Side-chain swaps in a nanobody against Helicobacter pylori dephospho-CoA kinase

The target was dephospho-CoA kinase from Helicobacter pylori, the enzyme that catalyzes the last step of coenzyme A synthesis. The site was mostly helical, with a few loop residues, and mixed hydrophobic, polar and charged side chains.

Target sequence: MILKNAIALTGGIGTGKSTTLKILESQGYKILDADKIAHQLLQEHRLEIAQRFGSDILEKDILNRKKLGAIVFQNANELKWLEDFLHPLIRECMLKKACELEKNHQAYFLDIPLFFEVGGKKRYPVSRVVLIYAPRALQIERLLERDKLKEAEILQRLACQMDIEQKRAMSDYIIDNSSSLKDLNKQVERFLKTLL

Starting nanobody sequence: AVQLQASGGGFVQPGGSLRLSCAASGFTVSDYNMNWFRQAPGKEREFVSEIQWFGGRTYYADSVKGRFTISRDNSKNTVYLQMNSLRAEDTATYYCAKGGLISFLDGNYLYWGQGTQVTVSS

Predicted structure:
Amino acid sequence: MILKNAIALTGGIGTGKSTTLKILESQGYKILDADKIAHQLLQEHRLEIAQRFGSDILEKDILNRKKLGAIVFQNANELKWLEDFLHPLIRECMLKKACELEKNHQAYFLDIPLFFEVGGKKRYPVSRVVLIYAPRALQIERLLERDKLKEAEILQRLACQMDIEQKRAMSDYIIDNSSSLKDLNKQVERFLKTLL
Amino acid sequence: AVQLQASGGGFVQPGGSLRLSCAASGFTVSDYNMNWFRQAPGKEREFVSEIQWFGGRTYYADSVKGRFTISRDNSKNTVYLQMNSLRAEDTATYYCAKGGLISFLDGNYLYWGQGTQVTVSS
Repeated sequence: MILKNAIALTGGIGTGKSTTLKILESQGYKILDADKIAHQLLQEHRLEIAQRFGSDILEKDILNRKKLGAIVFQNANELKWLEDFLHPLIRECMLKKACELEKNHQAYFLDIPLFFEVGGKKRYPVSRVVLIYAPRALQIERLLERDKLKEAEILQRLACQMDIEQKRAMSDYIIDNSSSLKDLNKQVERFLKTLL
Repeated sequence: AVQLQASGGGFVQPGGSLRLSCAASGFTVSDYNMNWFRQAPGKEREFVSEIQWFGGRTYYADSVKGRFTISRDNSKNTVYLQMNSLRAEDTATYYCAKGGLISFLDGNYLYWGQGTQVTVSS
């Protein structure tokens, strides 16, 4: 099954994906956020997760994502368990919501940060994949200057993602954010015209 | 079970060479970006080198460019770090690292193996 109106929006850290999402939202487009769905599922399944990792991850019946992260990032078997538990649920929820949006016969966006890494179109059968692009050097420069991150943290985050140039080769459309915010707005407008 | 075993450290004189190995089990190294980081006593872990899963592109910290070479042998499921022209400032515990597939817990998603000590004595 292919979601005829679904567009996967992906990028890398420091490419300007969050800014692009704000532009799309301001123009009335619906966006399904995979990370927000994951947060909802963590809370919904908190008791089963606490059975695995201990009740200390719950604070007043709220799952503490930071405490859970501290456990799973120190133990690859626990990280794999959490991945195997959540990714099928995230996919199911995303596809269910996407099927409802298909009834509107209008373009909508799936914000999936690790789109290619989790299986791409095989996992999320979207009609088009759009990359918010900036070269790696600019990603690093922006995260150092704009986000005040240390270089070690930036490189650790980049190590968790497919290289931006390989994502570029696998994407159907490129929104090039190597320049300015004004240029980003024009790039987004040009992209949206291709949807007509 | 996922495991990363770094080895090949030791004592070496300035100008010497060592080759570090990172043998992986429980996953295929060519499916992930693989990294070397190092940590000297009293300092934060710092990036040394990365090999990308797709296409095998490599990256190096400026302090090691031209002296260190990262590589992998997919048949042995092993990543290597060839370290040449070693200097006293290269003295550190060296770690290899693998990424995870989770974006929603905030923070870094690297799994770190046990380290191997490299000591460059003057």

Every structure and binding outcome here came from computation, not experiment. Numbering is sequential along each chain and follows no antibody scheme. Each round applied its swaps to the parent, the best design up to that point, and was judged against it.

Round 1. After F104Y, the binder was predicted to bind about as before. Neither the starting design nor this CDR3 variant had a reliable placement on the target, so no contact could be assigned to the added hydroxyl. The starting design remained the parent.

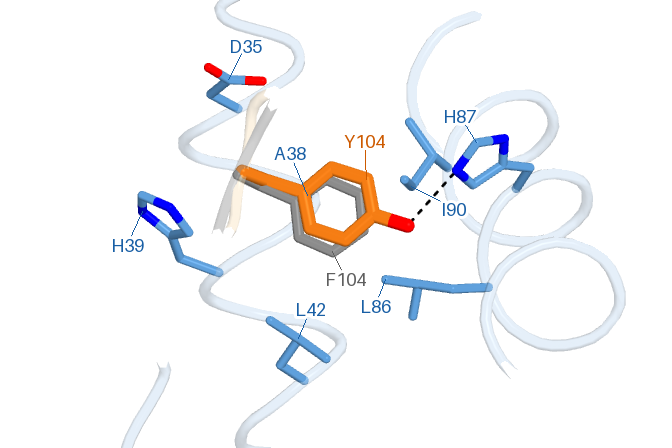
F104Y, with the old side chain in gray, the new one in orange, and target residues including His39, Leu86 and His87 in blue. Each close-up shows one of several predicted models, with close polar atoms joined by dashes; the text counts only contacts that most of the models share.

Round 2. Flag on L110F: predicted affinity gain. The binder now had a credible placement, with Phe110 in CDR3 resting against the target's Gln156, Ala159 and Cys160. A broad ring may have covered this stretch of helix better than leucine, though the parent's uncertain pose prevented a direct comparison. The swap was kept.

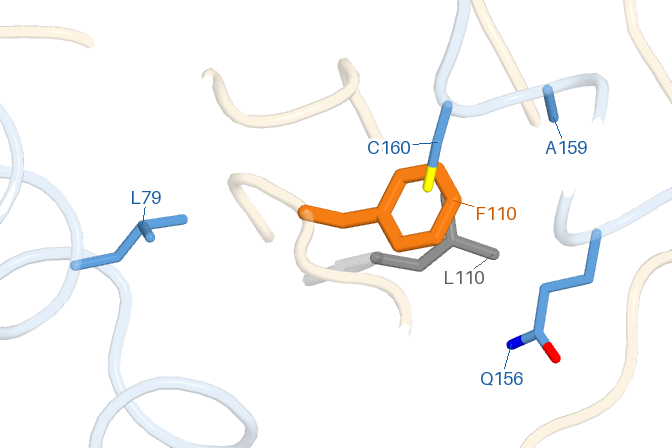
L110F beside target residues Leu79, Gln156, Ala159 and Cys160.

Round 3. The G99A/N108P variant was modelled to engage the target more strongly than the parent did. In CDR3, Gly99 had lacked a steady partner, whereas Ala99 reached target Cys160. Pro108 retained asparagine's contacts with target Gln156 and Arg157 but left Cys160. Arg157 also gained a salt bridge to binder Asp106 and a hydrogen bond to the backbone of binder Gly107. Both swaps restrict backbone motion and may have steadied the loop, but neither could be credited separately. Both were carried forward.

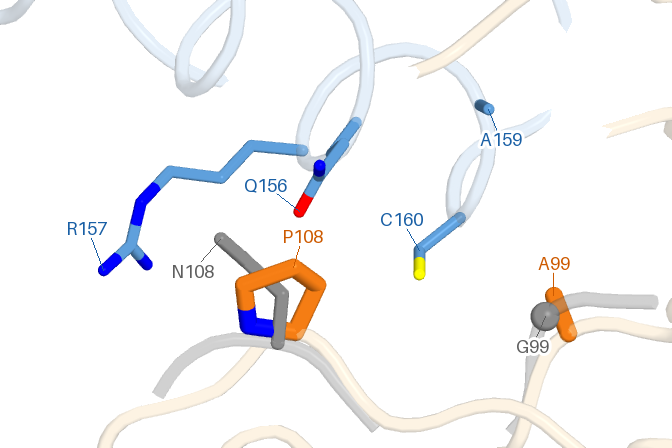
G99A/N108P with target residues Gln156, Arg157, Ala159 and Cys160.

Round 4. Logged F104Y again, on the new parent. Predicted affinity: slightly improved. Binder Phe104 had lain among target Asp35, Ala38, Leu42, Leu86 and Ile90, its backbone hydrogen-bonded to His39. Tyrosine kept all but Asp35 and added packing and a hydrogen bond with target His87. Reaching that histidine plausibly helped, although contacts shifted elsewhere too. The swap was kept; its benefit had perhaps been hidden earlier by the unsettled pose.

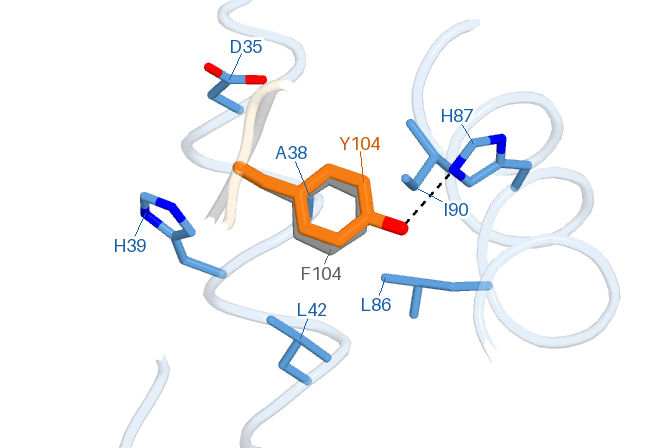
F104Y among target residues Ala38, His39, Leu42, Leu86, His87 and Ile90.

Round 5. After P108I, the binder was expected to bind more loosely. Isoleucine still met target Gln156 and Arg157 and added Cys160. However, the binder's framework residues Phe37 and Phe47 came away from target Gln156 and Leu155, and binder Arg57 lost its salt bridge to target Asp163. Extra bulk or a freer backbone may have shifted the wider fit. Pro108 stayed.

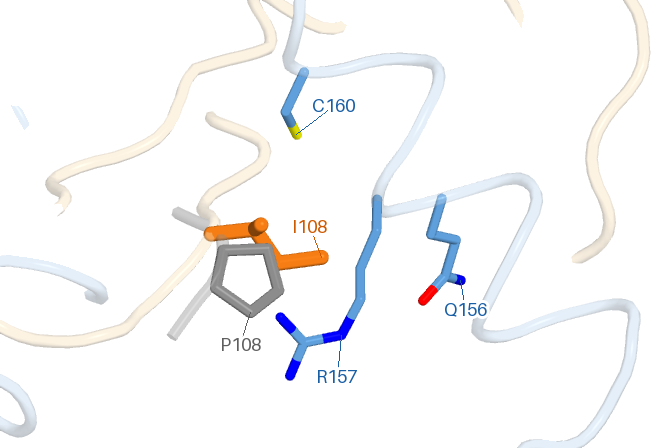
P108I next to target residues Gln156, Arg157 and Cys160.

Round 6. Flag on D31S: slight predicted affinity loss. Neither aspartate nor serine at this CDR1 position made steady contact with the target, so local contacts did not explain the result. Distant ones changed in both directions, including loss of a salt bridge between binder Asp106 and target Arg65. The swap was dropped.

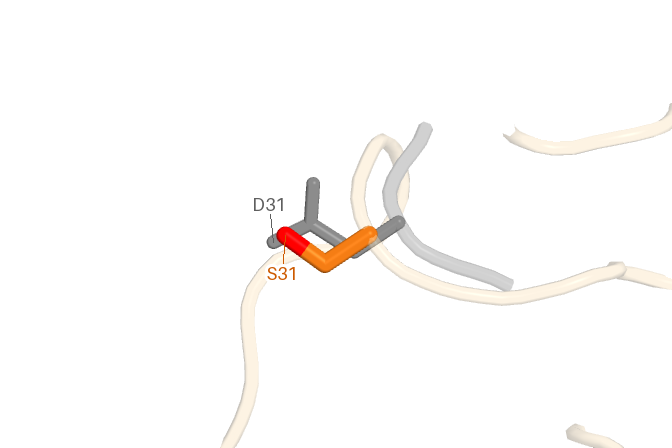
D31S, with no target residue near enough to draw.

Round 7. The W53I/I102R variant was predicted to engage the target about as strongly as the parent did. In CDR2, Ile53 leaned on target Met162 as tryptophan had. In CDR3, Ile102 had touched target Leu79 and Glu83; Arg102 formed a salt bridge with Glu83 and lay against Phe73 and His87. Meanwhile binder Gln52 lost its hold on target Gln161 and Met162. Gains and losses may have cancelled, and neither swap was kept.

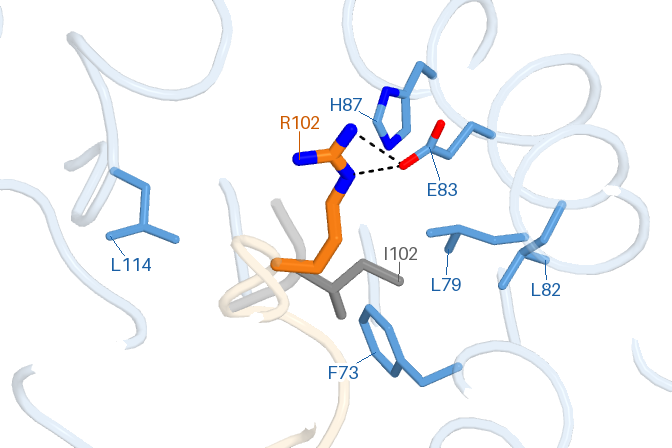
I102R with target residues including Phe73, Leu79, Glu83 and His87.

Round 8. Logged R57N. Computed affinity: worsened. Arg57 in CDR2 had stretched along the target's acidic Asp163 and Glu165, forming a salt bridge with the former. The shorter, neutral asparagine managed only a hydrogen bond to Asp163, and binder Gln52 again lost contacts. This patch seemed to suit a long, positive side chain, and Arg57 stayed.

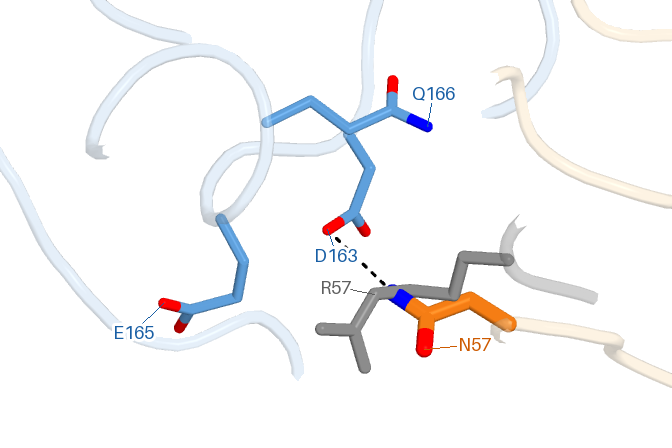
R57N near target residues Asp163, Glu165 and Gln166.

Round 9. After W53A/P108G, the binder was expected to bind much as before. Ala53 gave up target Met162, and Gly108 left target Gln156 and Arg157, only grazing Phe73. New framework contacts appeared, from binder Val2 to target Asn77 and Lys80 and from binder Glu44 to target Lys150. These might have compensated, but the contacts gave no clear explanation. The parent was unchanged.

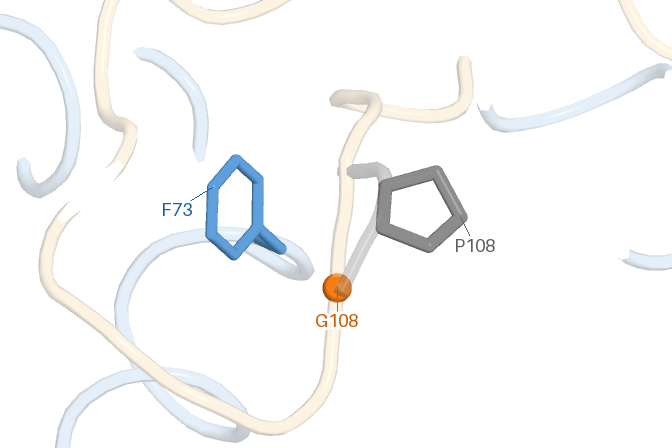
P108G near target Phe73, with the old binder overlaid on the new pose.

Round 10. Flag on L101Y/P108G: predicted affinity loss. Leu101 in CDR3 had touched target Glu117, while the larger tyrosine met Leu114, Cys160 and Gln161. Gly108 merely brushed target Phe73 and Cys160, and binder Ala99 and Asp106 lost target Cys160 and Arg65, respectively. The loop may have rearranged, but this round could not divide the cost between the swaps. Both were dropped.

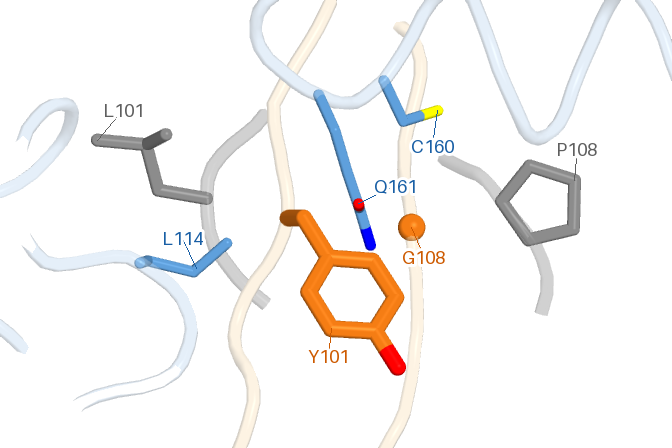
L101Y/P108G with target Leu114, Cys160 and Gln161, the old binder overlaid on the new pose.

Round 11. The F54P/P108G variant was modelled to engage the target less strongly than the parent did. Pro54 in CDR2 kept phenylalanine's contact with target Gln166 and added Met162. Gly108 again withdrew from target Gln156 and Arg157, and the salt bridges made by binder Arg57 and Asp106 disappeared. Either swap could have altered the shape of its loop, and neither was kept.

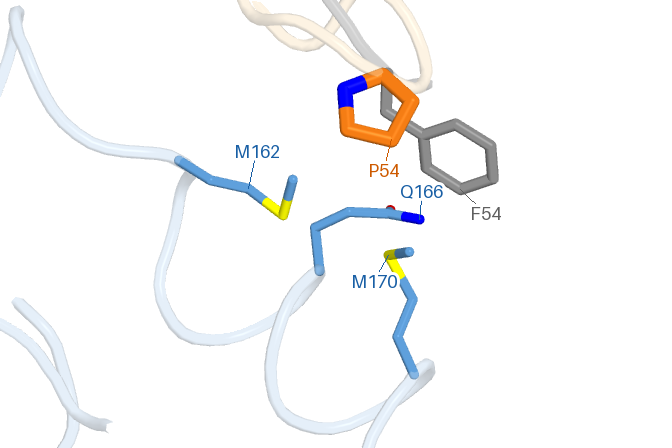
F54P beside target residues Met162, Gln166 and Met170.

Round 12. Logged G55Q/P108M. Predicted affinity: greatly worsened. Gln55 in CDR2, like glycine, only skimmed target Gln166. Met108 added target Cys160 to proline's contacts, as isoleucine had, while binder Asn33 lost its hydrogen bonds to the target backbone at Ala159 and Gln161. Bulk at 108 or lost flexibility at 55 may have displaced the binder; the pair left that unresolved. Both were discarded.

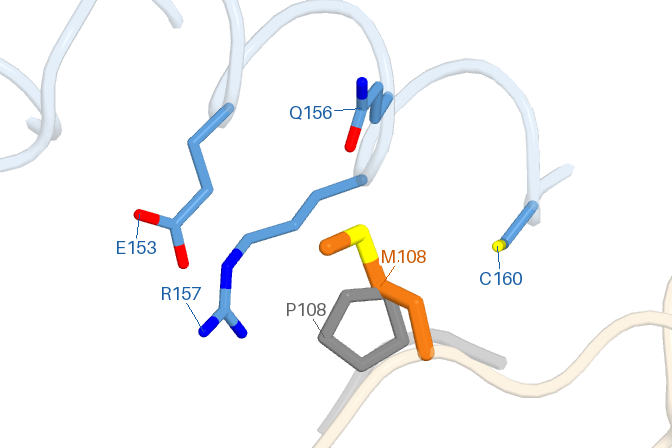
P108M with target residues Glu153, Gln156, Arg157 and Cys160.

Round 13. After P108G alone, the binder was predicted to bind more loosely. Glycine exchanged proline's packing against target Gln156 and Arg157 for a glancing contact with Phe73, which binder Tyr109 no longer touched. Proline probably supplied both a compact contact surface and a constrained backbone, so it stayed. By comparison, W53A appeared to have offset the cost of glycine in round 9.

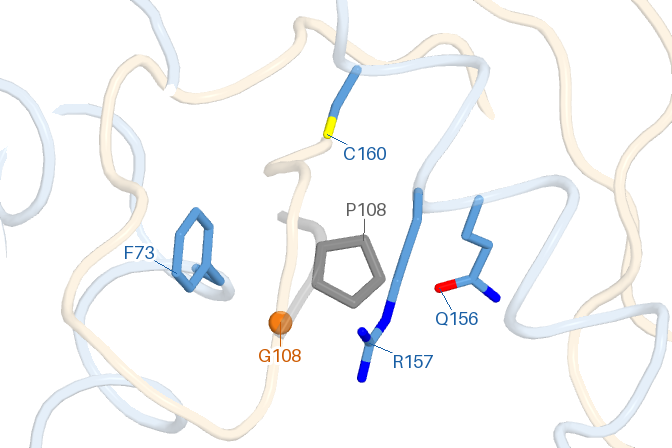
P108G with target residues Phe73, Gln156, Arg157 and Cys160.

Round 14. Flag on Y104K: large predicted affinity loss. Lysine formed a salt bridge with target Asp35 and touched His39, but abandoned the ring's contacts with Ala38, Leu42, Leu86, His87 and Ile90. A charge pair was apparently a poor substitute for filling this largely hydrophobic patch. Tyr104 stayed.

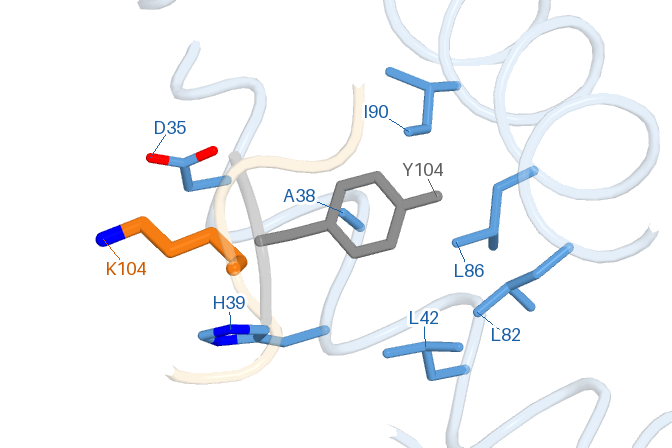
Y104K among target residues including Asp35, His39, Leu42 and Leu86.

Round 15. The W53N variant was computed to engage the target slightly less strongly than the parent did. Asn53 traded contact with target Met162 for a hydrogen bond to Gln166. Leaving Met162 was a doubtful explanation, since Ala53 had done so without evident cost. The hydrogen bonds to the target backbone lost by binder Asn33 and Gln52 may have mattered more. The swap was dropped.

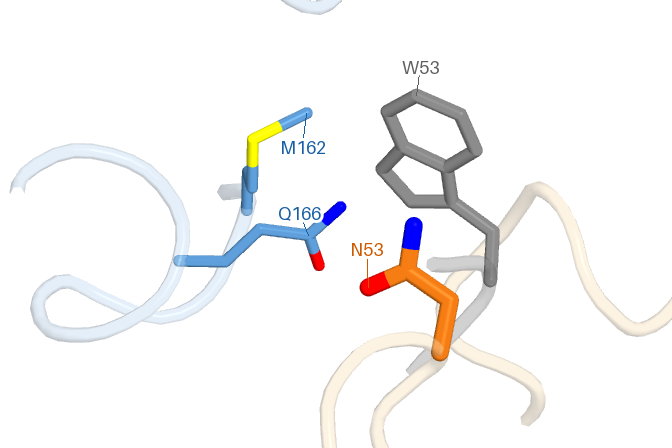
W53N next to target residues Met162 and Gln166.

Round 16. Logged Y104W. Predicted affinity: about maintained. Tryptophan preserved the packing with target Ala38, Leu86, His87 and Ile90 and the backbone hydrogen bond to His39. It gained Asp35 but lost Leu42 and the hydrogen bond to His87, suggesting that aromatic coverage mattered more than tyrosine's hydroxyl. The parent was retained.

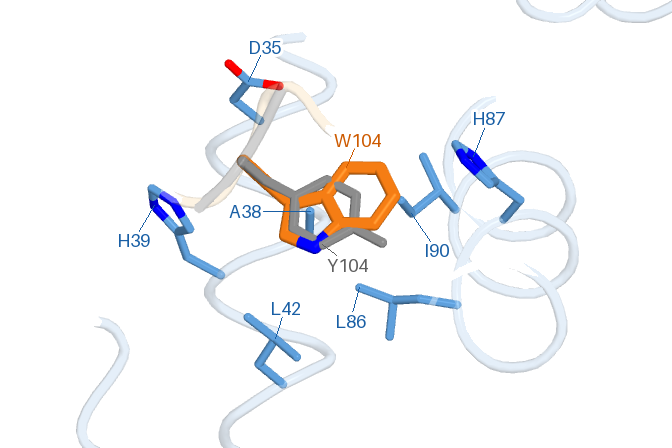
Y104W among target residues including Asp35, Ala38, Leu86, His87 and Ile90.

The best design overall came from round 4 and carried G99A/F104Y/N108P/L110F, all in CDR3. It was predicted to bind far better than the start, with moderate confidence in the modelled interface.

Final sequence: AVQLQASGGGFVQPGGSLRLSCAASGFTVSDYNMNWFRQAPGKEREFVSEIQWFGGRTYYADSVKGRFTISRDNSKNTVYLQMNSLRAEDTATYYCAKAGLISYLDGPYFYWGQGTQVTVSS

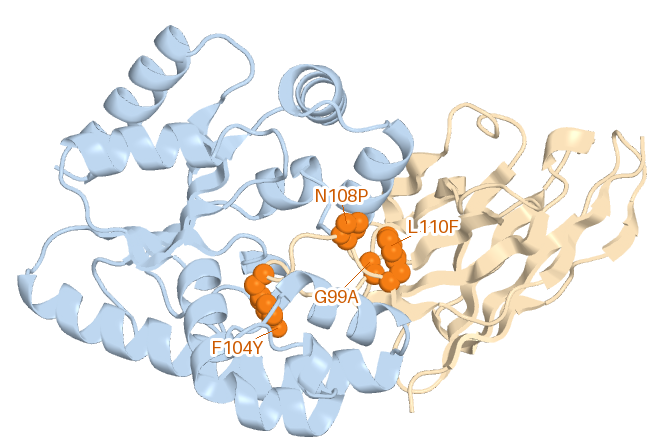
The whole final complex, with the target in pale blue, the binder in pale orange and the G99A/F104Y/N108P/L110F side chains as orange spheres.

The predictions favored a binder whose CDR3 held two parts of this target. Binder position 104 called for an aromatic ring against target Ala38, Leu86, His87 and Ile90, with tyrosine and tryptophan about equal and phenylalanine slightly behind tyrosine. Along the target helix from Gln156 to Cys160, they favored phenylalanine at binder position 110 and proline at 108, accompanied by alanine at 99, whose own contribution was never isolated. Beyond CDR3, they favored a long, positive side chain at binder position 57, facing target Asp163 and Glu165. The hydrogen bonds from binder Asn33 and Gln52 to the target backbone also looked worth preserving, while position 53 was comparatively tolerant.

The predictions argued against lysine at binder position 104, glycine or a bulky aliphatic residue at 108, and asparagine at 57, and more mildly against serine at 31 and asparagine at 53. A new salt bridge or an extra contact did not by itself bring a predicted gain when the fit elsewhere gave way.